# Side-chain recognition at the surface of FlgB

The target is the flagellar basal-body rod protein FlgB from Parvularcula.

Target sequence: MLPNPSLLGLASAMARHAGHVHAVTADNVARADMRGAKAKEAARFGDALRGEPLQAKESRNPISLDSQLVRMAQNAGRHDAAITVWTKTLDLMRLAAGSPR

Starting minibinder sequence: DDDAEELDELADEIEDIVDEIYAKVKKKKKKKKGKKKGKSKSEEIIEQKADIILLVVKFFRLIKKDDGEDPEDILEELEDLKEKAEEIKEELE

Structure prediction before any mutation:
Amino acid sequence: MLPNPSLLGLASAMARHAGHVHAVTADNVARADMRGAKAKEAARFGDALRGEPLQAKESRNPISLDSQLVRMAQNAGRHDAAITVWTKTLDLMRLAAGSPR
Amino acid sequence: DDDAEELDELADEIEDIVDEIYAKVKKKKKKKKGKKKGKSKSEEIIEQKADIILLVVKFFRLIKKDDGEDPEDILEELEDLKEKAEEIKEELE
């Protein structure tokens, strides 16, 4: 059995999106104490699935530090899962390639 | 809401299928103990696929909590994942 290429693509989208969310959230946290700063919103996961560039959009909402810290913590779990999926998918490809068929 | 519930139900179904995959692999290992020690490469590949499926399900359970996500994209991927899990289970029968 060969690795499923769709899993590798999905793993890539998961990792790209989680990294994007982290960067956007970290930027909001860094700006949270600036008067007049507005929260940026991360691109949707669906955009990553379609291979689209991931661009943050500035919202009209002020930055809530507590909300951004919660999002950052939630995204850490997503990022960890994405990295693990990526790593295991690569390991699966190595295992399948080492098995004569 | 209703989409979040549908995601949870589909994720639960996939996890049930994966549990069956693990159980079937465990039974095949018992039958092979007298002939081969340890896992065959085929069994390792199947277990790795099952591990990956569970991690993807975990990812989607976490992402569904974001207000801005389109649930149709997530549901579509979970349906595809369910089909993959069913195919693996059928290969073991």
């Amino acid at each position: 059995m060969l690795p499923n290429p769709s899993l590798l693509g999905l793993a890539s989208a998961m990792a790209r999106h989680a990294g994007h969310v982290h960067a956007v959230t970290a930027d909001n946290v860094a700006r949270a104490d600036m008067r007049g700063a507005k929260a940026k919103e991360a691109a949707r996961f669906g955009d990553a699935l379609r291979g689209e560039p991931l661009q943050a959009k500035e919202s009209r909402n002020p930055i809530s530090l507590d909300s951004q810290l919660v999002r950052m913590a939630q995204n850490a779990g997503r990022h960890d899962a994405a990295i693990t999926v990526w790593t295991k998918t690569l390991d699966l490809m190595r295992l399948a390639a080492g098995s004569p068929r | 809401d209703d989409d979040a519930e549908e995601l949870d139900e589909l994720a639960d179904e996939i996890e049930d299928i994966v549990d069956e995959i693990y159980a079937k692999v465990k039974k095949k290992k018992k039958k092979k103990k007298g002939k081969k020690k340890g896992k065959s490469k085929s069994e390792e590949i199947i277990e790795q696929k099952a591990d990956i499926i569970l991690l993807v399900v975990k990812f989607f359970r976490l992402i569904k909590k974001d207000d801005g996500e389109d649930p149709e994209d997530i549901l579509e991927e979970l349906e595809d994942l369910k089909e993959k899990a069913e195919e693996i289970k059928e290969e073991l029968e």

Every structure and every verdict on binding here comes from prediction, not measurement.

## The binder's second helix and adjoining loop

The first mutant combines L55Q and E77D. Binder L55, in the second helix, rests on target T84, V85 and K88, while E77, in the third, lies against target L49. The pair is predicted to be deleterious, so the starting design remains the incumbent, the best so far. Q55 retains only T84, and D77 hardly reaches L49. Lost nonpolar contact at either site could be responsible.

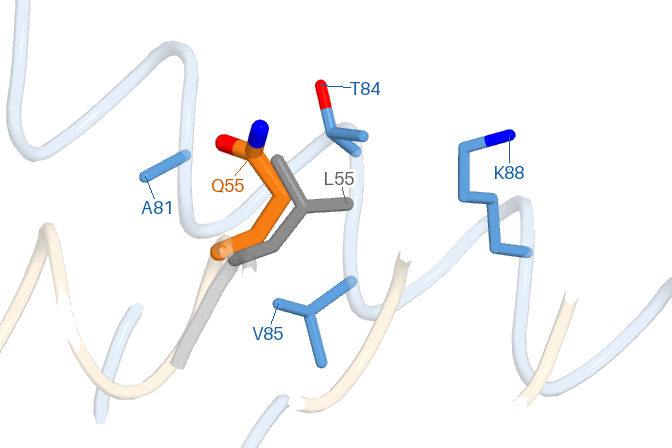
L55Q beside target T84, V85 and K88, with the old side chain gray, the new one orange and target residues blue. Only one of the repeated predictions is pictured each time, with dashes for its possible hydrogen bonds; the description keeps to bonds found in a majority of the models.

I52S and D66E alter an isoleucine that nestles among target L7, K88 and L92 and a loop aspartate paired with target R78. Together they are predicted to be deleterious. E66 keeps the salt bridge, whereas S52 leaves L92 and only grazes L7 and K88. Serine is probably too small and polar for this hydrophobic patch.

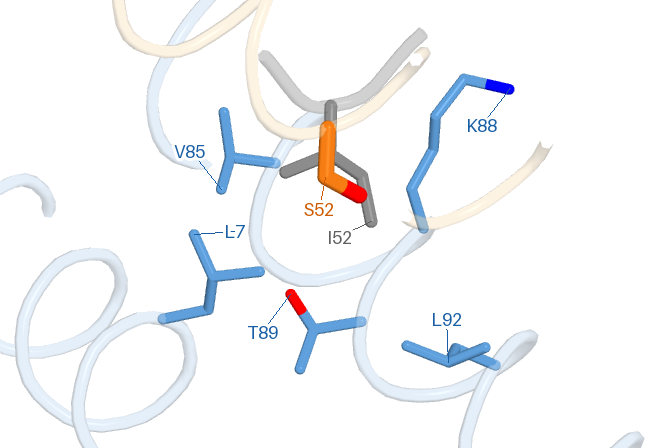
I52S with target L7, K88 and L92.

L55M revisits the leucine on target T84, V85 and K88, while D73P replaces a third-helix aspartate that pairs with target R50. This mutant is predicted to be neutral and is not kept. M55 lies on A81 and T84, and P73 merely brushes L49. The R50 salt bridge seems dispensable, unless methionine offsets its loss.

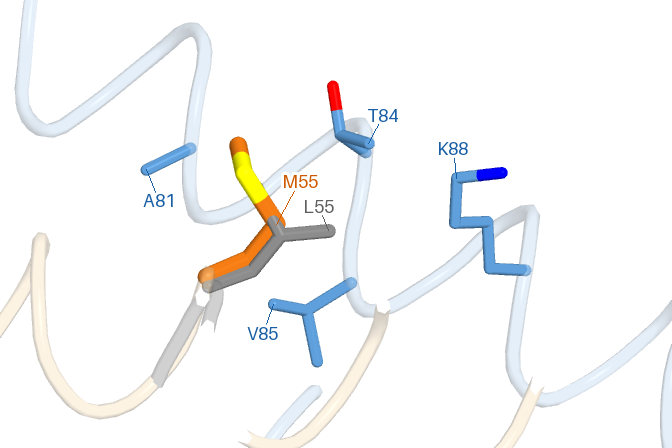
L55M with target A81, T84, V85 and K88.

E69D shortens a binder loop residue that leans on target R44 and F45 and hydrogen-bonds to the F45 backbone. The prediction is neutral, and E69 stays. Aspartate gives up the packing but preserves the hydrogen bond, suggesting that the extra packing adds little.

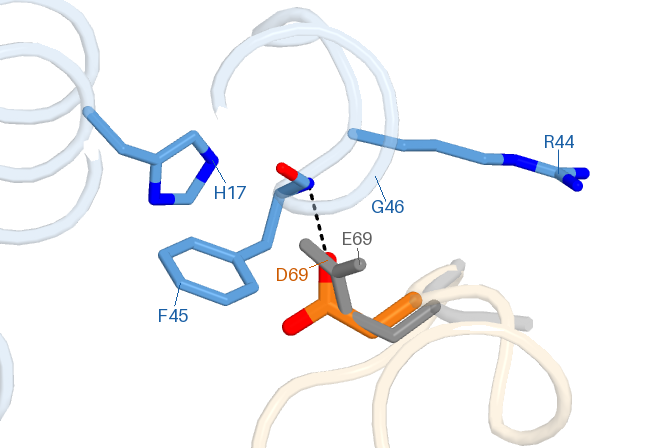
E69D with target R44, F45 and G46.

I52Y enlarges the residue between target L7, K88 and L92, and F59L removes a ring that touches target M14, F45 and R78. The combination is predicted to be deleterious. The model cannot place this binder reliably, so contacts offer no explanation, and neither mutation can be singled out.

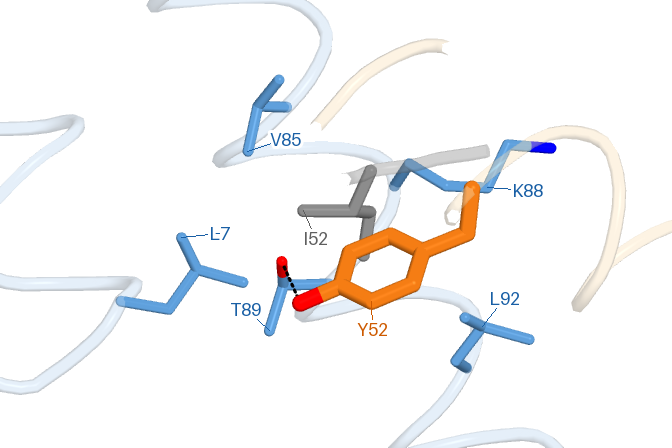
I52Y with target L7, K88 and L92.

## Along the target's K88 and M14 surfaces

Q48L replaces a glutamine that only skims target K88 and L92, and V56I extends a valine seated on target L10 and V85. This mutant is predicted to be beneficial and becomes the incumbent. L48 settles against K88, D91 and L92, and I56 adds M14 to its neighbours, although binder I52 loses target L7. Both mutations plausibly bury more nonpolar surface, but their shares cannot be separated.

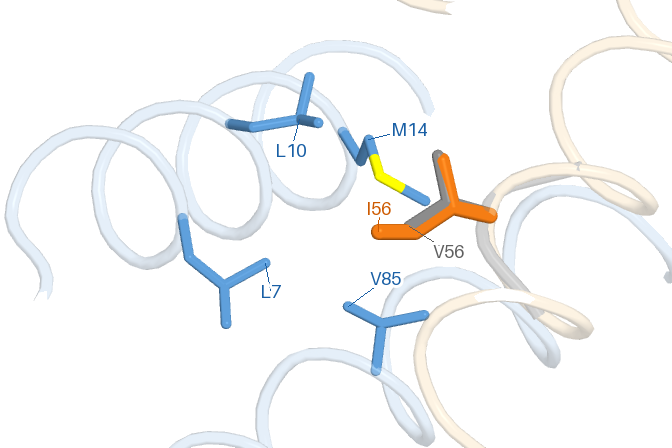
V56I with target L10, M14 and V85.

L48D puts a charge in place of the leucine on target K88, D91 and L92. Its partner, L62Y, changes a residue that lies on target G77 and R78 and hydrogen-bonds to R78 through the backbone. The result is predicted to be deleterious. Y62 keeps those interactions, while D48 trades its packing for a salt bridge to K88. An exposed ion pair may be poor compensation for hydrophobic contact, especially near the acidic target D91.

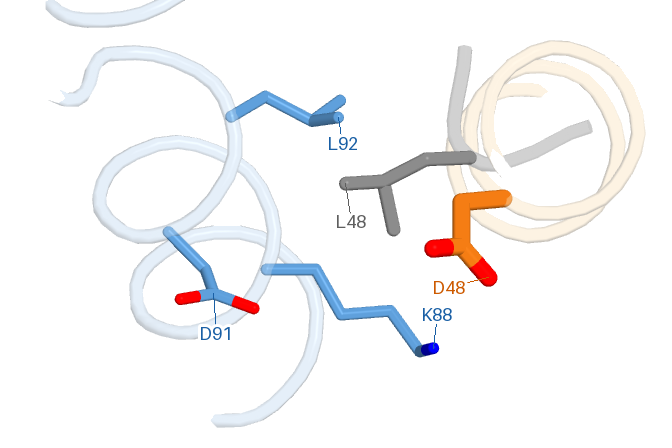
L48D with target K88, D91 and L92.

D51E lengthens the binder's salt-bridge partner for target K88, and F59M replaces the ring now touching target M14, F45, R78 and A82. In combination they are predicted to be deleterious. E51 interacts as aspartate did. M59 gains A81 but loses F45, which makes the missing aromatic contact the likelier cause.

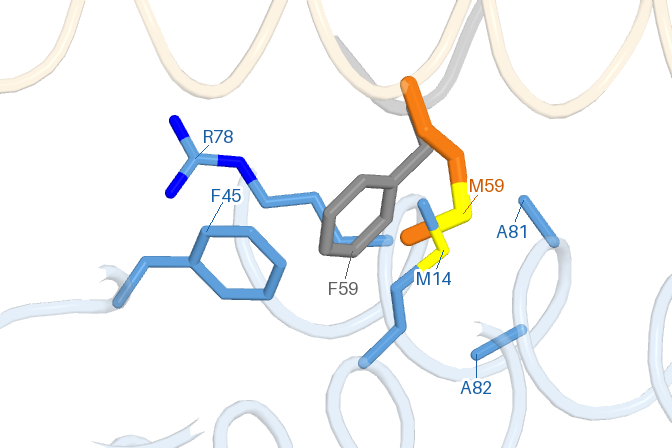
F59M with target M14, F45, R78 and A81.

## Around target F45, R44 and R78

I63L rearranges a side chain near the end of the binder's second helix that touches target F45. It is predicted to be beneficial, and the new incumbent carries it alongside Q48L and V56I. L63 reaches both F45 and R78, apparently because branching farther from the backbone fits this space better. Elsewhere, binder I45 and I52 pick up target A96 and L7, while the salt bridge from binder D73 to target R50 disappears.

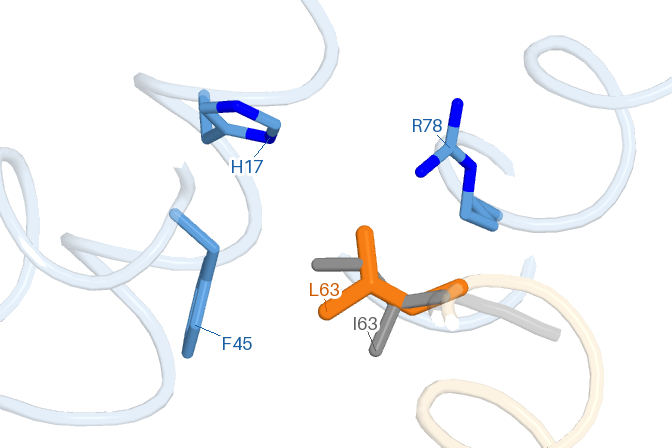
I63L with target H17, F45 and R78.

D70E extends a loop aspartate paired with target R44, and E87D shortens a third-helix residue with no lasting target contact. The mutant is predicted to be neutral, leaving the incumbent in place. E70 keeps the salt bridge and also lies against R44, while D87 stays clear of the target. Either acid seems adequate at position 70.

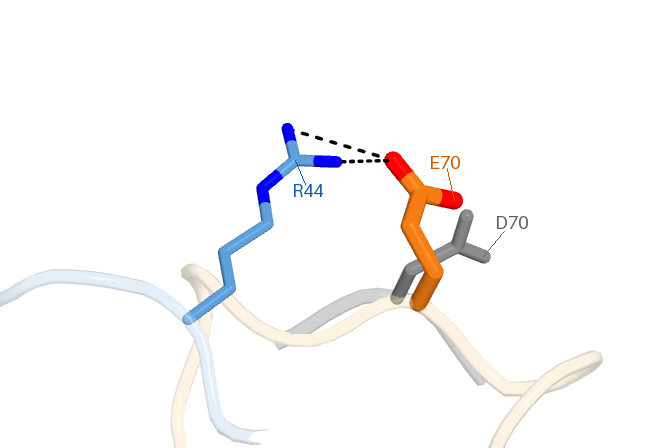
D70E with target R44.

L63K introduces a charge where leucine meets target F45 and R78. This single mutation is predicted to be strongly deleterious. K63 still touches F45 and hydrogen-bonds to target H17, but it loses R78, and binder D51 parts from target K88. A new hydrogen bond probably cannot repay the cost of placing a cation in a largely nonpolar site beside an arginine.

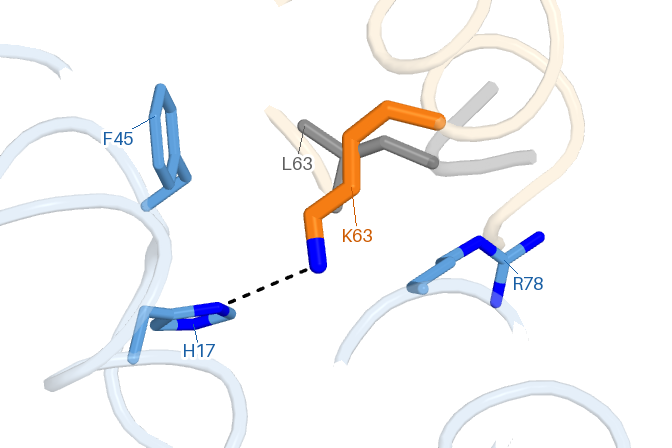
L63K with target H17, F45 and R78.

F59V, made alone, shrinks the side chain that spans target M14, F45 and R78. It is predicted to be deleterious. Valine contacts M14 and A81 but falls short of F45 and R78. Here the cost can be assigned to position 59, and it supports the inference that the ring's breadth matters.

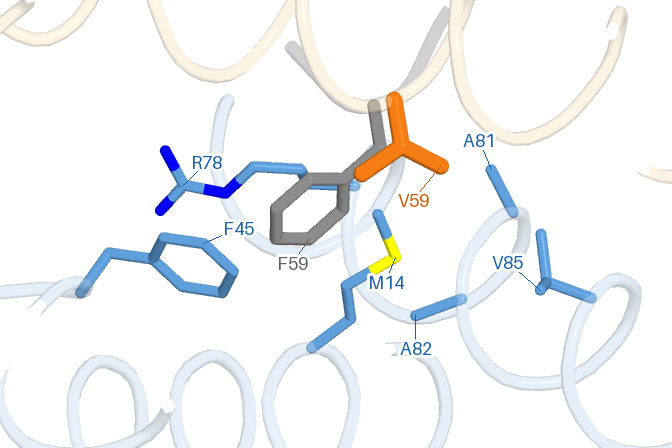
F59V with target M14, F45, R78 and A81.

L62A trims the leucine on target G77 and R78, while K65E reverses the charge of a binder residue at the fringe of target Q74. The pair is predicted to be strongly deleterious. No dependable binding arrangement emerges, so the cause remains open between the two mutations.

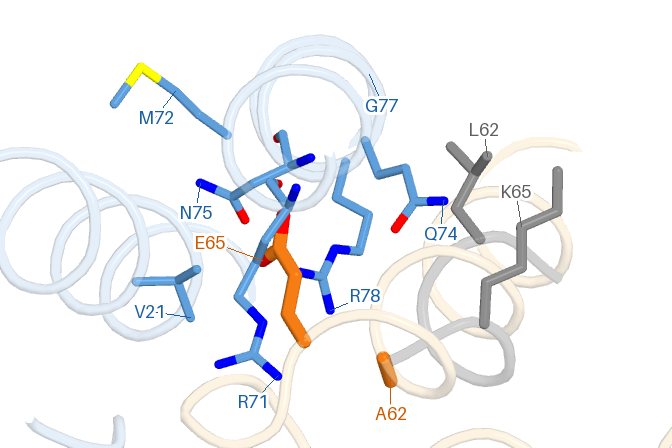
L62A and K65E, laid onto the incumbent's pose, near target Q74, G77 and R78.

D70A removes the acid paired with target R44, and D73W places a large ring where aspartate just grazes target G46. This mutant is predicted to be strongly deleterious. A70 makes no persistent contact. W73 presses on target F45 and L49, while binder F60 loses F45 and I56 loses target M14. Tryptophan may displace existing packing, though the lost salt bridge could matter as well.

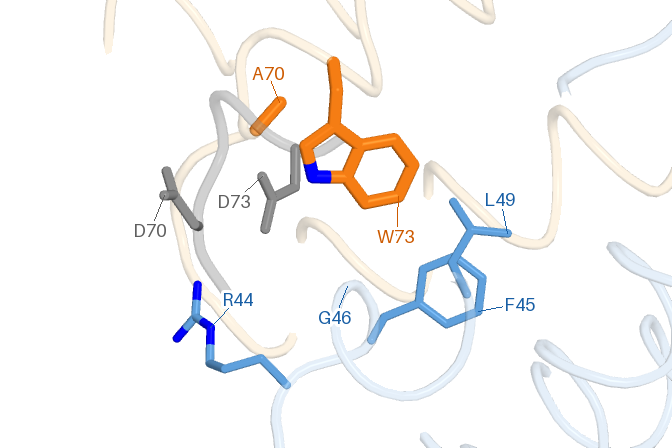
D73W and D70A with target R44, F45, G46 and L49.

## The faces of the second helix

L54Y changes a binder residue that has no regular contact with the target. It is predicted to be neutral and is not carried forward. Tyrosine also stays out of the interface, which probably explains why its bulk is tolerated.

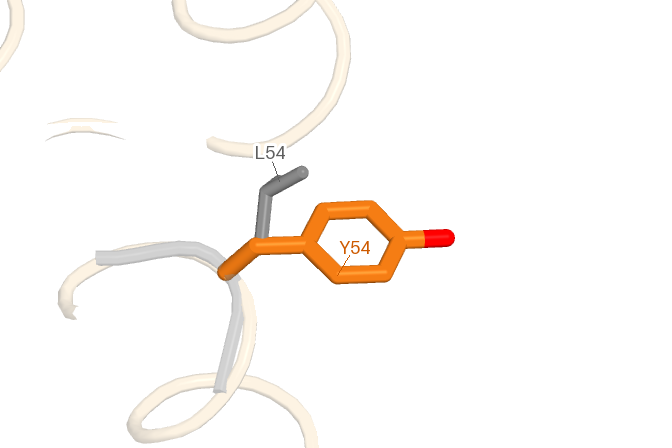
L54Y, with no target residue close enough to be drawn.

I56T adds a hydroxyl at the position that meets target L10, M14 and V85, and F59I removes the ring on target M14, F45 and R78. The prediction for the pair is deleterious. T56 holds only M14. I59 touches M14, R78, A81 and A82 but, like methionine and valine, misses F45. Weaker hydrophobic packing at either position could account for the result.

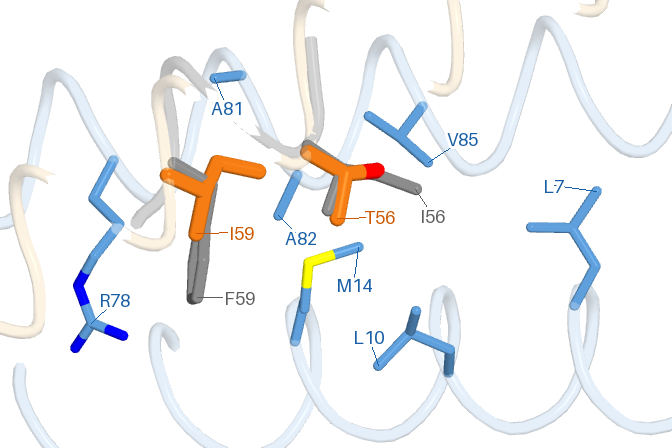
F59I and I56T with target L10, M14, R78 and V85.

L62S replaces the leucine on target G77 and R78, and G68S alters a loop glycine that makes a backbone hydrogen bond with target R44. This mutant is predicted to be beneficial and becomes the incumbent. S62 lies against R78 and hydrogen-bonds to it through both backbone and side chain, while S68 preserves the R44 bond. Binder D73 regains its salt bridge to target R50, and D66 loses its own to R78. The hydroxyl at 62, which alanine lacks, may explain the gain, but neither serine is tested alone.

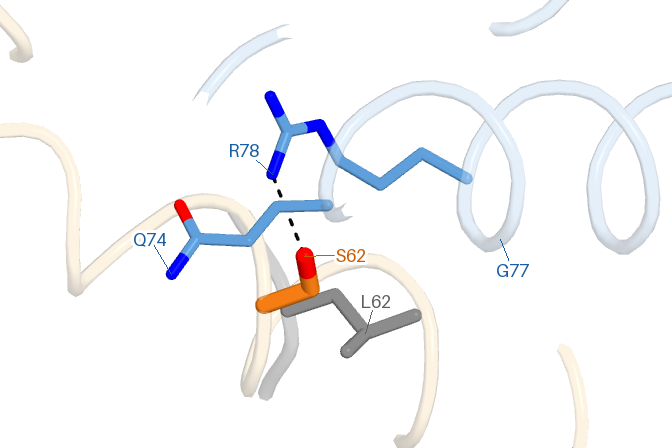
L62S with target Q74, G77 and R78.

## What FlgB asks of a binder

The best design carries Q48L, V56I, L62S, I63L and G68S. It has a confidently modelled interface and is predicted to bind far better than the starting design.

Final sequence: DDDAEELDELADEIEDIVDEIYAKVKKKKKKKKGKKKGKSKSEEIIELKADIILLIVKFFRSLKKDDSEDPEDILEELEDLKEKAEEIKEELE

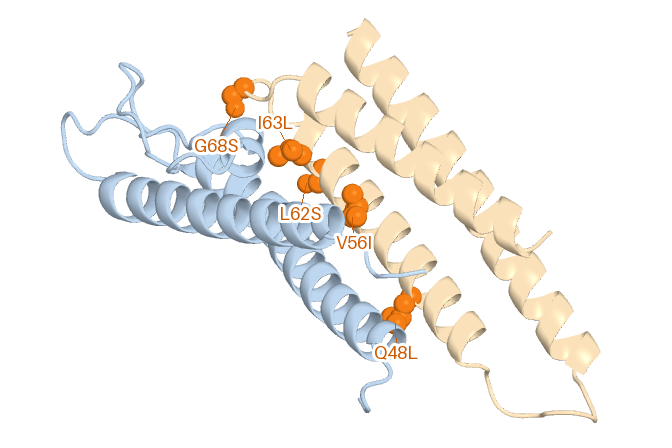
The final complex, with the target pale blue, the binder pale orange and the side chains that differ from the start as orange spheres.

The predictions favor a continuous hydrophobic stripe along the binder's second helix. I45, L48 and I52 cover the region around target K88 and L92, while L55 and I56 meet target V85 and its surroundings. The clearest preferences, each isolated by a single mutation, lie at target F45 and R78: phenylalanine over valine at binder position 59, and leucine over isoleucine or lysine at 63.

Polar groups are favored at the margins. Binder D51 pairs with target K88, S62 hydrogen-bonds to target R78, and loop residues 68 and 69 engage target R44 and the F45 backbone. Either acid is tolerated at 69 and 70, and positions 54 and 87 accept the changes tried.

The predictions argue against a positive charge at 63 and against losing the ring at 59. With less certainty, because the mutations come in pairs, they also disfavor polar residues at 48, 52, 55 and 56, tryptophan at 73 combined with loss of the acid at 70, and alanine at 62 combined with glutamate at 65. In these models, a new salt bridge or hydrogen bond does not make up for disturbing the hydrophobic stripe.